Interviewer: The target is a BMC domain-containing protein from Bacteria.

Target sequence: MSSEAIGLIETKGLVAQIEASDAMLKAANVTLVDQIQIGGAFITTVIQGDIGSVRAAVDAGAAAASQIGELVGAHVIARPSEGLMANFI

Starting binder, an 82-residue minibinder: HEEEKEKELEKDIAKIKEVFKYLSEDVKDMSPKDARSLFNIFMRIYAHKLKKKHGLDPEEYKKLLEILMEIQEEEFEEWLNQ

Predicted structure:
Amino acid sequence: MSSEAIGLIETKGLVAQIEASDAMLKAANVTLVDQIQIGGAFITTVIQGDIGSVRAAVDAGAAAASQIGELVGAHVIARPSEGLMANFI
Amino acid sequence: HEEEKEKELEKDIAKIKEVFKYLSEDVKDMSPKDARSLFNIFMRIYAHKLKKKHGLDPEEYKKLLEILMEIQEEEFEEWLNQ
Repeated sequence: MSSEAIGLIETKGLVAQIEASDAMLKAANVTLVDQIQIGGAFITTVIQGDIGSVRAAVDAGAAAASQIGELVGAHVIARPSEGLMANFI
Repeated sequence: HEEEKEKELEKDIAKIKEVFKYLSEDVKDMSPKDARSLFNIFMRIYAHKLKKKHGLDPEEYKKLLEILMEIQEEEFEEWLNQ
């Protein structure tokens, strides 16, 4: 019944996001929820899973993004409200 | 047609304050730096959703982003001062 955790990685640049997304999915058992090409080269990937898996994935993705290109932000929300998920995701 | 689109867009823009209340709760224990980053990320996500919903062209989208950025900054300042 509890919401799963979500992880978010935003990059400027597709290449950095491809590497981050690949690293996230390889690092832990997480589900890709969405990948949004915002515009202005901003791309955001949202993943979901148990908190430990999401933290591991986000850490791996952030490292990969920073190594390859421009990481804008990397975050975990442990218990996202249903209102947040319904209105943003 | 244009008048109808503008009214619906204004309604969606007004809703962002309610939507940011959910974000405020979800990040309440985070550092200000992390909370600001998340407010910015979710503002961009919401702007993109509205762009798609209302079929905004690039100039309309740029104006929307400016409006939502101002609202996001106000909401973040309120979060800081809770």

Every structure and every binding outcome discussed here comes out of a computer model; none was measured at the bench. Trial 1 makes three edits to the binder's helices: F20->E on helix 1, with L38->F and I41->F on helix 2. Would swapping the running best, which is still the starting design, for this variant improve our hit against the target?

Designer: No, a predicted setback, and a large one. In the running best, F20 rests on the target's F88, L38 on the target's H75 and I77, and I41 on the target's E10. The model can't place the variant reliably, so there are no new contacts to compare. A likely factor is the charge E20 brings to a spot that faced an aromatic ring, but the three edits can't be separated. The starting design stays.

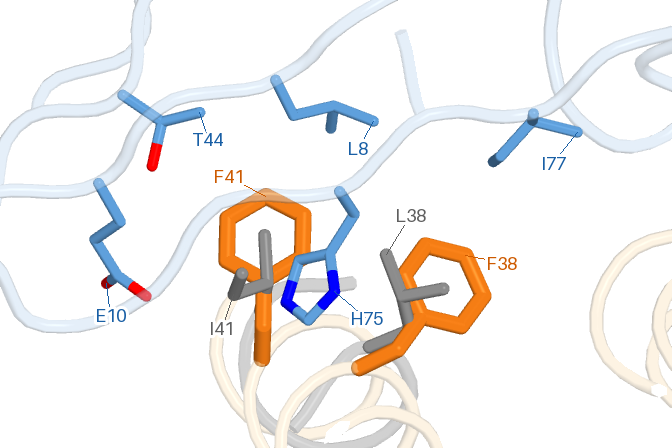
Close-up of L38->F and I41->F, with the old side chains in gray, the new ones in orange, and the target's L8, E10, T44, H75 and I77 in blue. Here and below, any dashes link polar atoms that lie close in one sampled model; the text goes by what most predictions agree on, which may be fewer bonds.

Interviewer: Trial 2 pairs M30->H, in the loop between helices 1 and 2, with L38->I on helix 2. Can this pair be regarded as beneficial for engagement of the target?

Designer: No, it is inconsequential by prediction, roughly level with the running best. M30 sits against the target's I77; H30 instead hydrogen-bonds to the backbone of the target's V76. I38 keeps H75 but loses I77, which the binder's V27 now touches. My inference is that I38 is tolerated because it is still greasy and much the same size. Neither edit is carried forward.

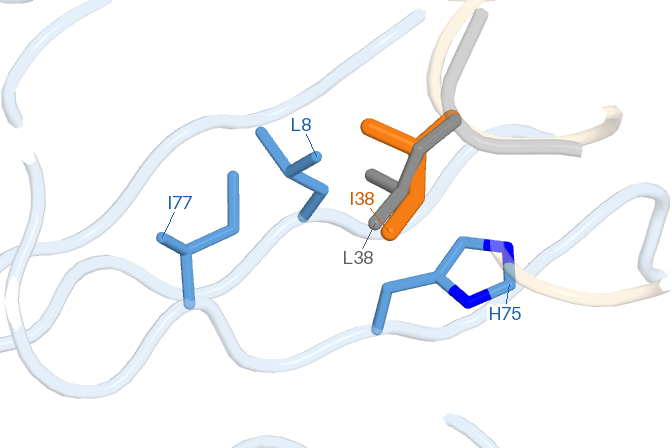
Close-up of L38->I beside the target's L8, H75 and I77.

Interviewer: Trial 3 puts polar groups at three places: Y22->Q and L23->Q on helix 1, and Y46->D on helix 2. Is this set harmful or helpful to the complex with the target?

Designer: Harmful, by a plain margin in the prediction. Y22 covers the target's G83 and L84, while Q22 only grazes S81. Q23 gains a hydrogen bond to the target's S81 and still touches L84. D46 sits near the target's N87 and gives up the contact Y46 had with F88. The probable reason is that polar side chains cover a greasy surface poorly, though the trial can't say which edit costs most. The starting design remains the running best.

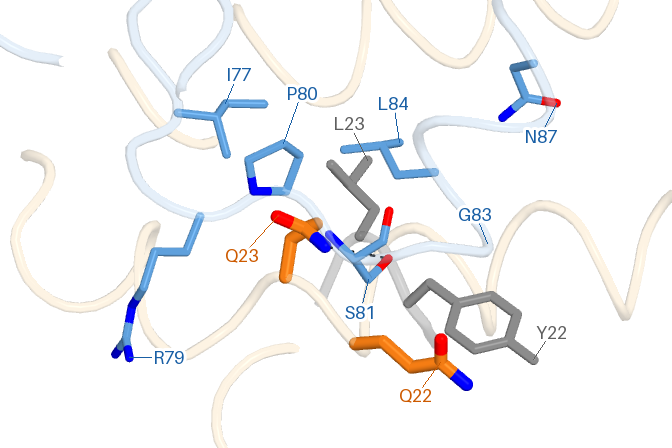
Close-up of Y22->Q and L23->Q near the target's I77, R79, P80, S81, G83, L84 and N87.

Interviewer: Trial 4 edits two neighbors on helix 2: S37->L and R44->N. Would swapping the running best for this variant improve our hit against the target?

Designer: No, a setback, predicted to be large. S37 both touches and hydrogen-bonds the target's H75; L37 keeps only the touch. R44 forms a salt bridge with the target's E10 and lies along I38 and F42, whereas N44 reaches only I38. Losing a charge pair is a plausible cause, since asparagine is neutral and shorter, but L37 may share the blame. Both edits are dropped.

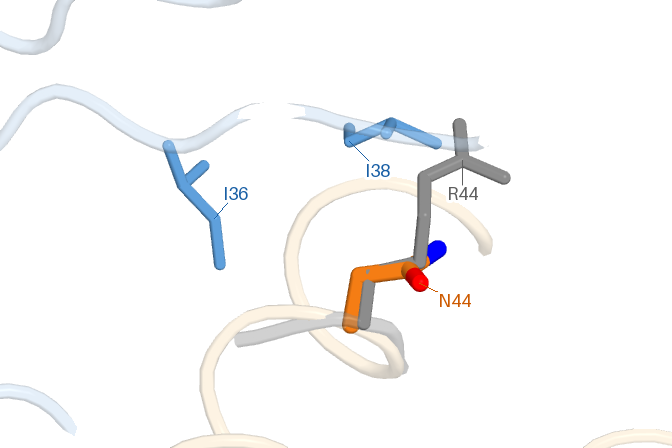
Close-up of R44->N, with the old binder laid onto the new pose, beside the target's I36 and I38.

Interviewer: Trial 5 combines F42->N, on helix 2, with Y61->R, on helix 3. Can this pair be regarded as beneficial for engagement of the target?

Designer: No, it is detrimental in the prediction, plainly so. F42 fills a greasy patch made by the target's L8, I77, L84 and F88. N42 hydrogen-bonds the target's N87 and still touches F88, but the other three contacts go. Y61 hydrogen-bonds to the backbone of the target's I38, and R61 finds no steady partner. A small polar group probably makes a poor substitute for the ring at 42, yet either loss could matter. The running best is unchanged.

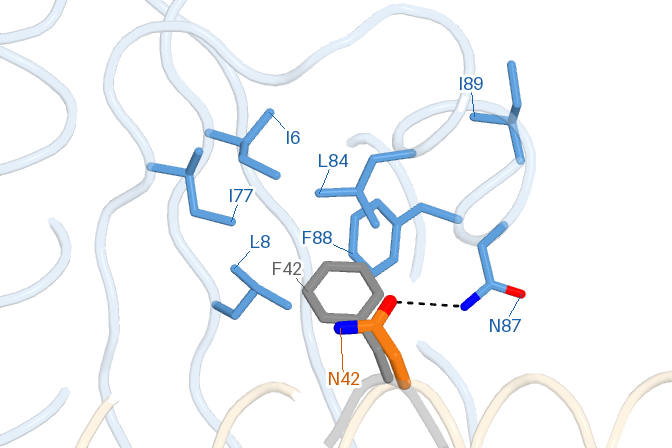
Close-up of F42->N among the target's I6, L8, I77, L84, N87, F88 and I89.

Interviewer: Trial 6 returns to helix 2 with F42->L and R44->I. Is this pair harmful or helpful to the complex with the target?

Designer: Harmful, and strongly so by prediction. The model gives no reliable placement, so the new contacts are unknown. What is at stake is F42's greasy patch and R44's salt bridge to the target's E10. Isoleucine carries no charge and can't keep that bridge, which may explain the drop; L42 at least stays greasy. The starting design holds its place.

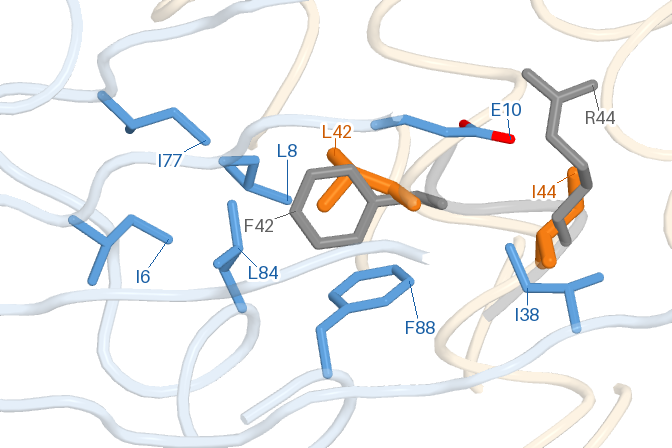
Close-up of F42->L and R44->I near the target's I6, L8, E10, I38, I77, L84 and F88.

Interviewer: Trial 7 makes V19->N on helix 1 and K49->L toward the end of helix 2. Would swapping the running best for this variant improve our hit against the target?

Designer: No, a predicted setback of plain size. V19 touches the target's N87 and F88; N19 hydrogen-bonds N87 but leaves F88. K49 lies on F88, and L49 moves to N87. The binder's F20 and Y46 also come off F88, though I45 picks it up. Thinner cover of that aromatic residue may be the reason, with the two edits sharing responsibility. Neither is kept.

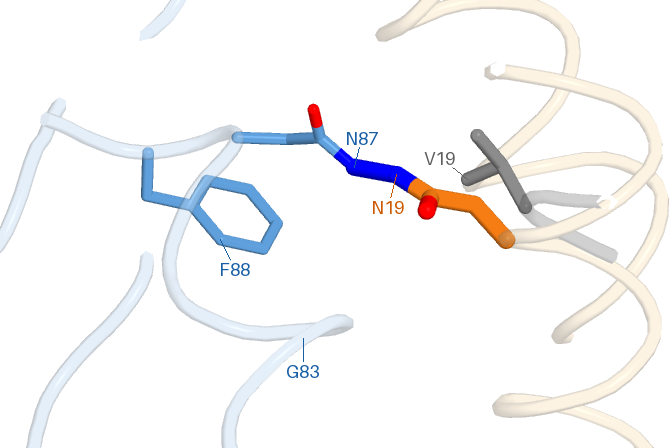
Close-up of V19->N beside the target's G83, N87 and F88.

Interviewer: Trial 8 tries F42->H with R44->G, both on helix 2. Can this pair be regarded as beneficial for engagement of the target?

Designer: No, it is detrimental, with a large predicted drop. Again the model has no dependable pose. H42 would put a more polar ring where F42 meets the target's L8, I77, L84 and F88, and G44 has no side chain with which to hold the target's E10. Either could be responsible. The starting design is still the one to beat.

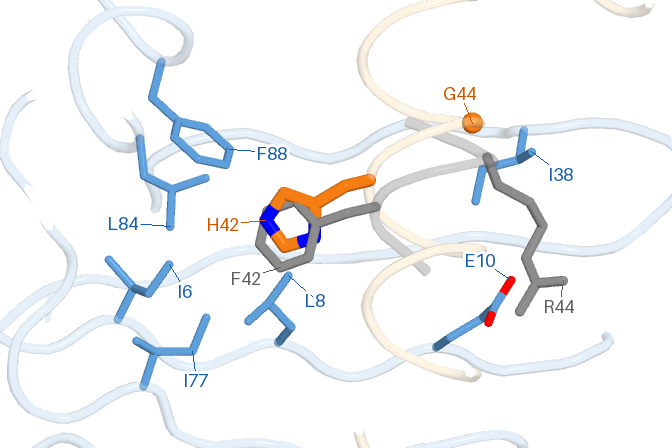
Close-up of F42->H and R44->G near the target's I6, L8, E10, I38, I77, L84 and F88.

Interviewer: Trial 9 spreads three edits over three helices: D26->N, L38->M and Y61->K. Is this set harmful or helpful to the complex with the target?

Designer: Harmful, plainly, according to the prediction. The direct contacts mostly survive, though. N26 keeps its hydrogen bonds to the target's S81 but leaves P80, M38 still covers H75 and I77, and K61 still bonds to the backbone of I38. Elsewhere, the binder's D34 and S37 lose the target's H75. The contacts don't clearly explain the result. None of the three is carried forward.

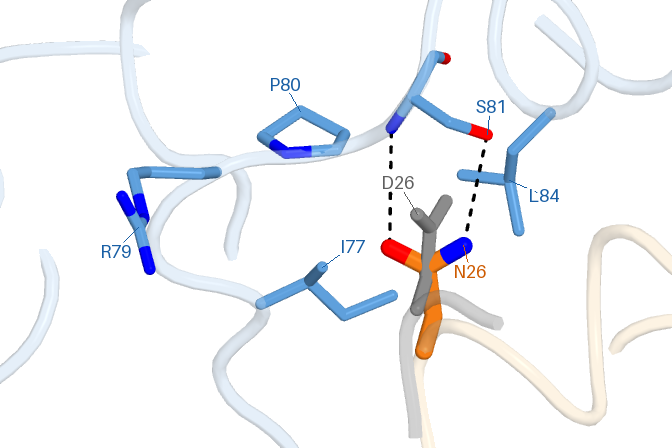
Close-up of D26->N beside the target's I77, R79, P80, S81 and L84.

Interviewer: Trial 10 stays on helix 2 with L38->I, N40->Q and F42->L. Would swapping the running best for this variant improve our hit against the target?

Designer: Yes, an improvement, and a plain one by prediction. I38 keeps the target's H75 and I77. Position 40 has no steady target contact before or after. L42 holds L8, L84 and F88, giving up only I77, and the binder's L23 now reaches F88 as well. Leucine probably suits this patch because it is smaller than phenylalanine but just as greasy, though the credit belongs to the set. I38, Q40 and L42 all enter the new running best.

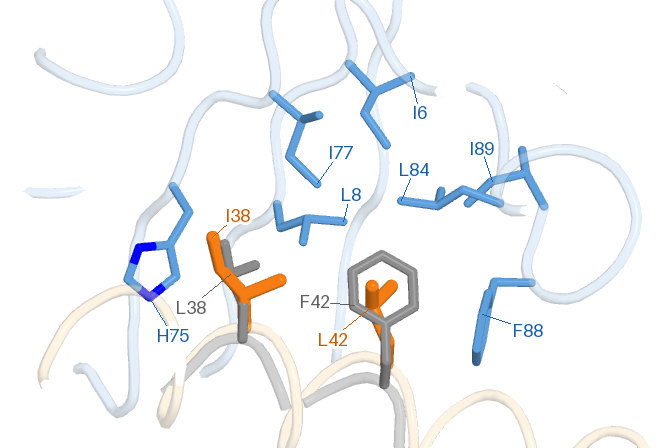
Close-up of L38->I and F42->L among the target's I6, L8, H75, I77, L84, F88 and I89.

Interviewer: Trial 11 builds on that design with L23->K on helix 1 and K49->H on helix 2. Can this pair be regarded as beneficial for engagement of the target?

Designer: No, it is detrimental, by a large predicted margin. L23 sits on the target's L84 and F88, while K23 finds nothing steady. H49 keeps F88 and bonds to its backbone, but gives up N87 and I89. A charged lysine in a greasy spot is the likelier culprit, though H49 isn't cleared. The running best stays as trial 10 left it.

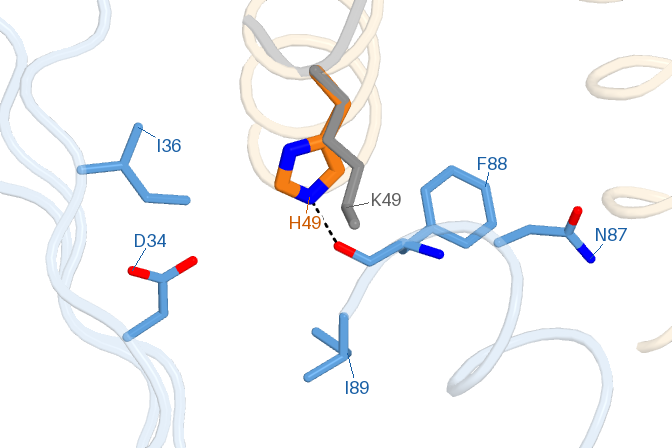
Close-up of K49->H beside the target's D34, I36, N87, F88 and I89.

Interviewer: Trial 12 makes three edits: K15->N on helix 1, with I38->T and H48->S on helix 2. Is this set harmful or helpful to the complex with the target?

Designer: Neither; roughly neutral in the prediction. N15 gains a hydrogen bond to the target's N87, which K15 hardly met. T38 keeps H75 but loses I77. S48 only brushes I36, Q37 and I38, where H48 packs on I36 and I38 and bonds to the backbone of Q37. The new bond may offset the losses, but that is a guess. The running best is kept.

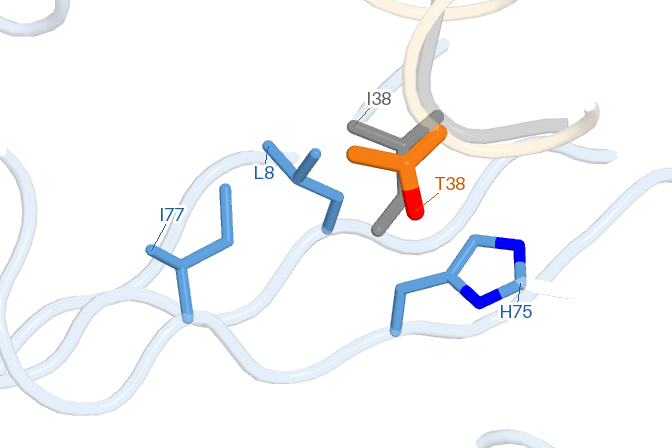
Close-up of I38->T beside the target's L8, H75 and I77.

Interviewer: Trial 13 makes V19->M and D26->I on helix 1, plus I41->K on helix 2. Would swapping the running best for this variant improve our hit against the target?

Designer: No, a setback, and the predicted loss is large. The pose can't be trusted, so only the old contacts are informative. D26 hydrogen-bonds the target's S81 and touches P80 and L84; isoleucine's side chain can't make those bonds. I41 touches E10 and G73, and V19 touches N87 and F88. Losing the S81 bonds is a reasonable suspect, not a proven one. All three edits are discarded.

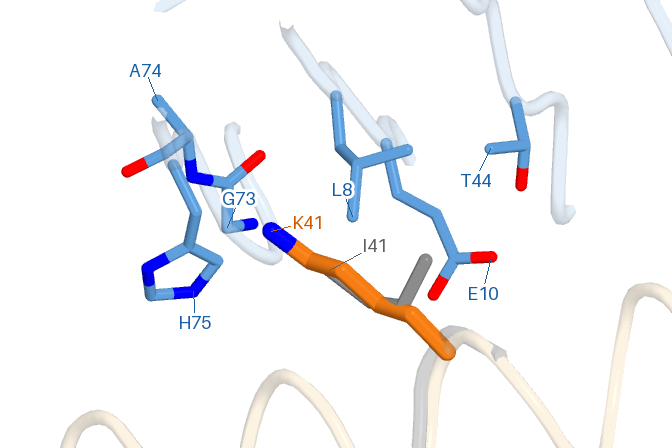
Close-up of I41->K, with the variant laid onto the earlier design's pose, near the target's L8, E10, T44, G73, A74 and H75.

Interviewer: Trial 14 has L23->K on helix 1 and I45->Y on helix 2. Can this pair be regarded as beneficial for engagement of the target?

Designer: No, it is detrimental, and heavily so in the prediction. K23 keeps the target's L84 but loses F88. Y45 actually gains contacts: it hydrogen-bonds the target's D34 and touches V46, while keeping I36 and F88 and leaving T44. Meanwhile the binder's K49 comes off N87 and F88. The charge at 23 again looks the likelier problem, but Y45's bulk could contribute. The running best doesn't change.

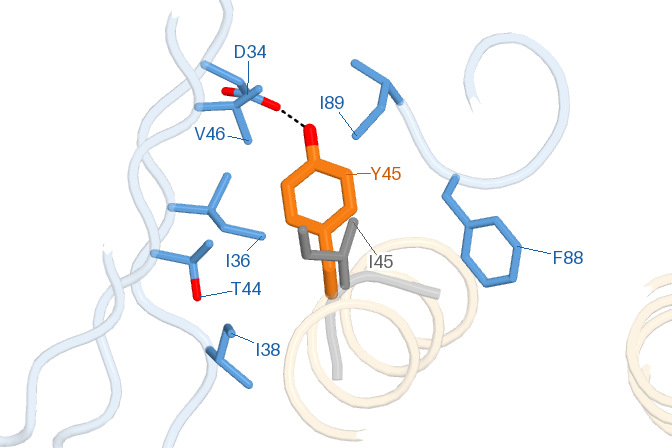
Close-up of I45->Y among the target's D34, I36, I38, T44, V46, F88 and I89.

Interviewer: Trial 15 edits helix 1 twice: V19->W and D26->Q. Is this pair harmful or helpful to the complex with the target?

Designer: Harmful, by a plain predicted margin. W19 touches the target's G83 and N87 and hydrogen-bonds N87, but leaves F88. Q26 holds P80, S81 and L84 and bonds to the backbones of R79 and S81. The binder's L42 loses L8. On contacts alone this looks nearly even, so they don't settle why it falls. V19 and D26 stay.

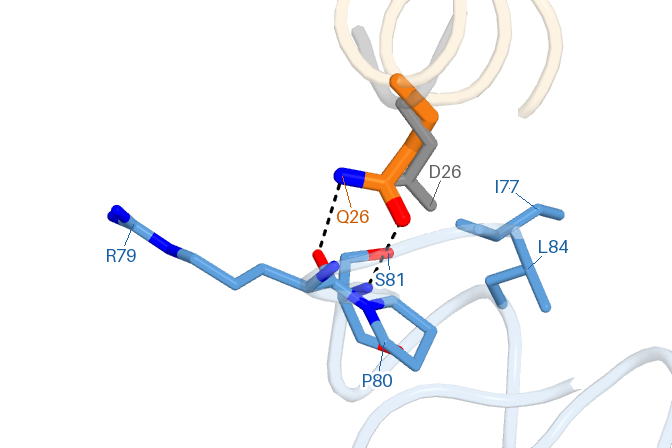
Close-up of D26->Q beside the target's I77, R79, P80, S81 and L84.

Interviewer: Trial 16 trims two side chains: Y22->V on helix 1 and I38->V on helix 2. Would swapping the running best for this variant improve our hit against the target?

Designer: No, it's a lateral change, with the prediction about level. V22 still touches the target's G83, as Y22 does in this design. V38 keeps H75 and loses I77. Both replacements remain greasy, which may be why little changes. Neither is adopted.

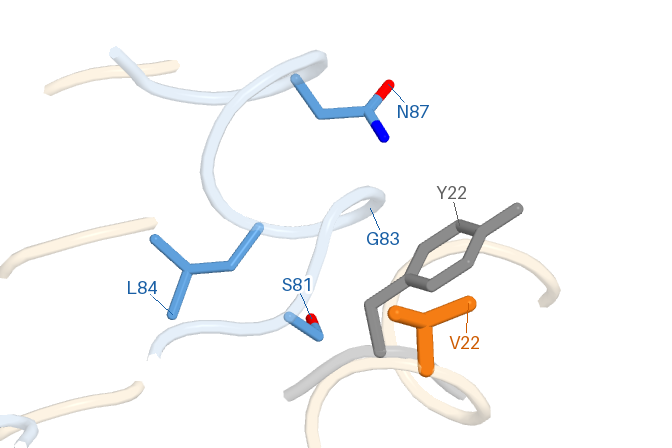
Close-up of Y22->V beside the target's S81, G83, L84 and N87.

Interviewer: Trial 17 makes V19->G on helix 1 and I45->M on helix 2. Can this pair be regarded as beneficial for engagement of the target?

Designer: Yes, it is beneficial, a plain predicted gain. G19 barely meets the target's N87 and F88, which V19 had covered. M45 keeps I36 and T44 and swaps F88 for V46. The binder's I16 now reaches F88, and Y22 regains L84. Methionine's long, greasy side chain probably suits that strand surface, but the pair shares the credit. Both edits join the running best.

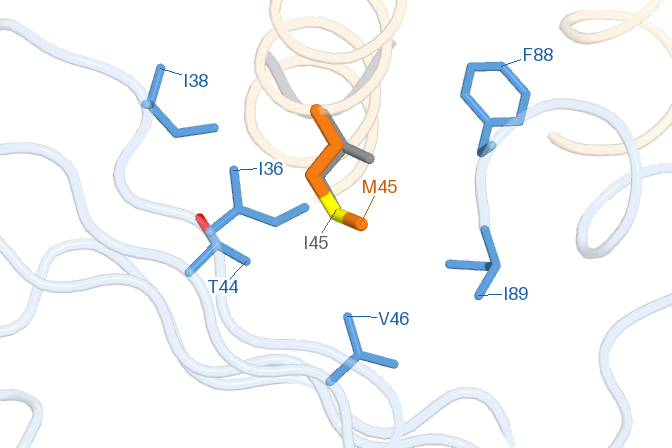
Close-up of I45->M among the target's I36, I38, T44, V46, F88 and I89.

Interviewer: That is the last trial. Which design finishes on top?

Designer: The one from trial 17, carrying V19->G, L38->I, N40->Q, F42->L and I45->M. It is predicted to be far better than the start.

Final binder: HEEEKEKELEKDIAKIKEGFKYLSEDVKDMSPKDARSIFQILMRMYAHKLKKKHGLDPEEYKKLLEILMEIQEEEFEEWLNQ

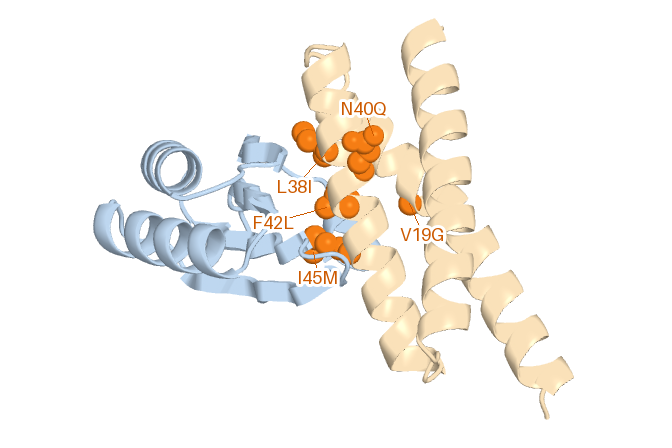
The whole final complex, with the target in pale blue, the binder in pale orange, and the side chains that differ from the start as orange spheres.

Interviewer: So what does this target want from a binder?

Designer: The predictions favor a greasy center with polar anchors around it. Position 42 meets the target's L8, L84 and F88, and leucine does well there once R44 is left alone; asparagine and histidine both came with losses. Position 23 wants to stay leucine, since lysine sat in two large drops and glutamine in a smaller one. Position 38 accepts isoleucine, valine or threonine with little change, while phenylalanine appeared only in a failing set. At 45, methionine is favored.

Among the anchors, keep R44 for the target's E10: all three of its replacements fell far, though always with a partner edit. Keep D26 for S81, because asparagine, glutamine and isoleucine all came with losses. S37, facing H75, was replaced only once, also in a large drop. Position 19 seems not to need a large side chain: glycine came with a gain, while asparagine, methionine and tryptophan came with losses.

What to avoid is charge on the greasy patch around L84 and F88, and giving up the E10 salt bridge. Most edits arrived in company, so treat these as leanings of the model, not rules.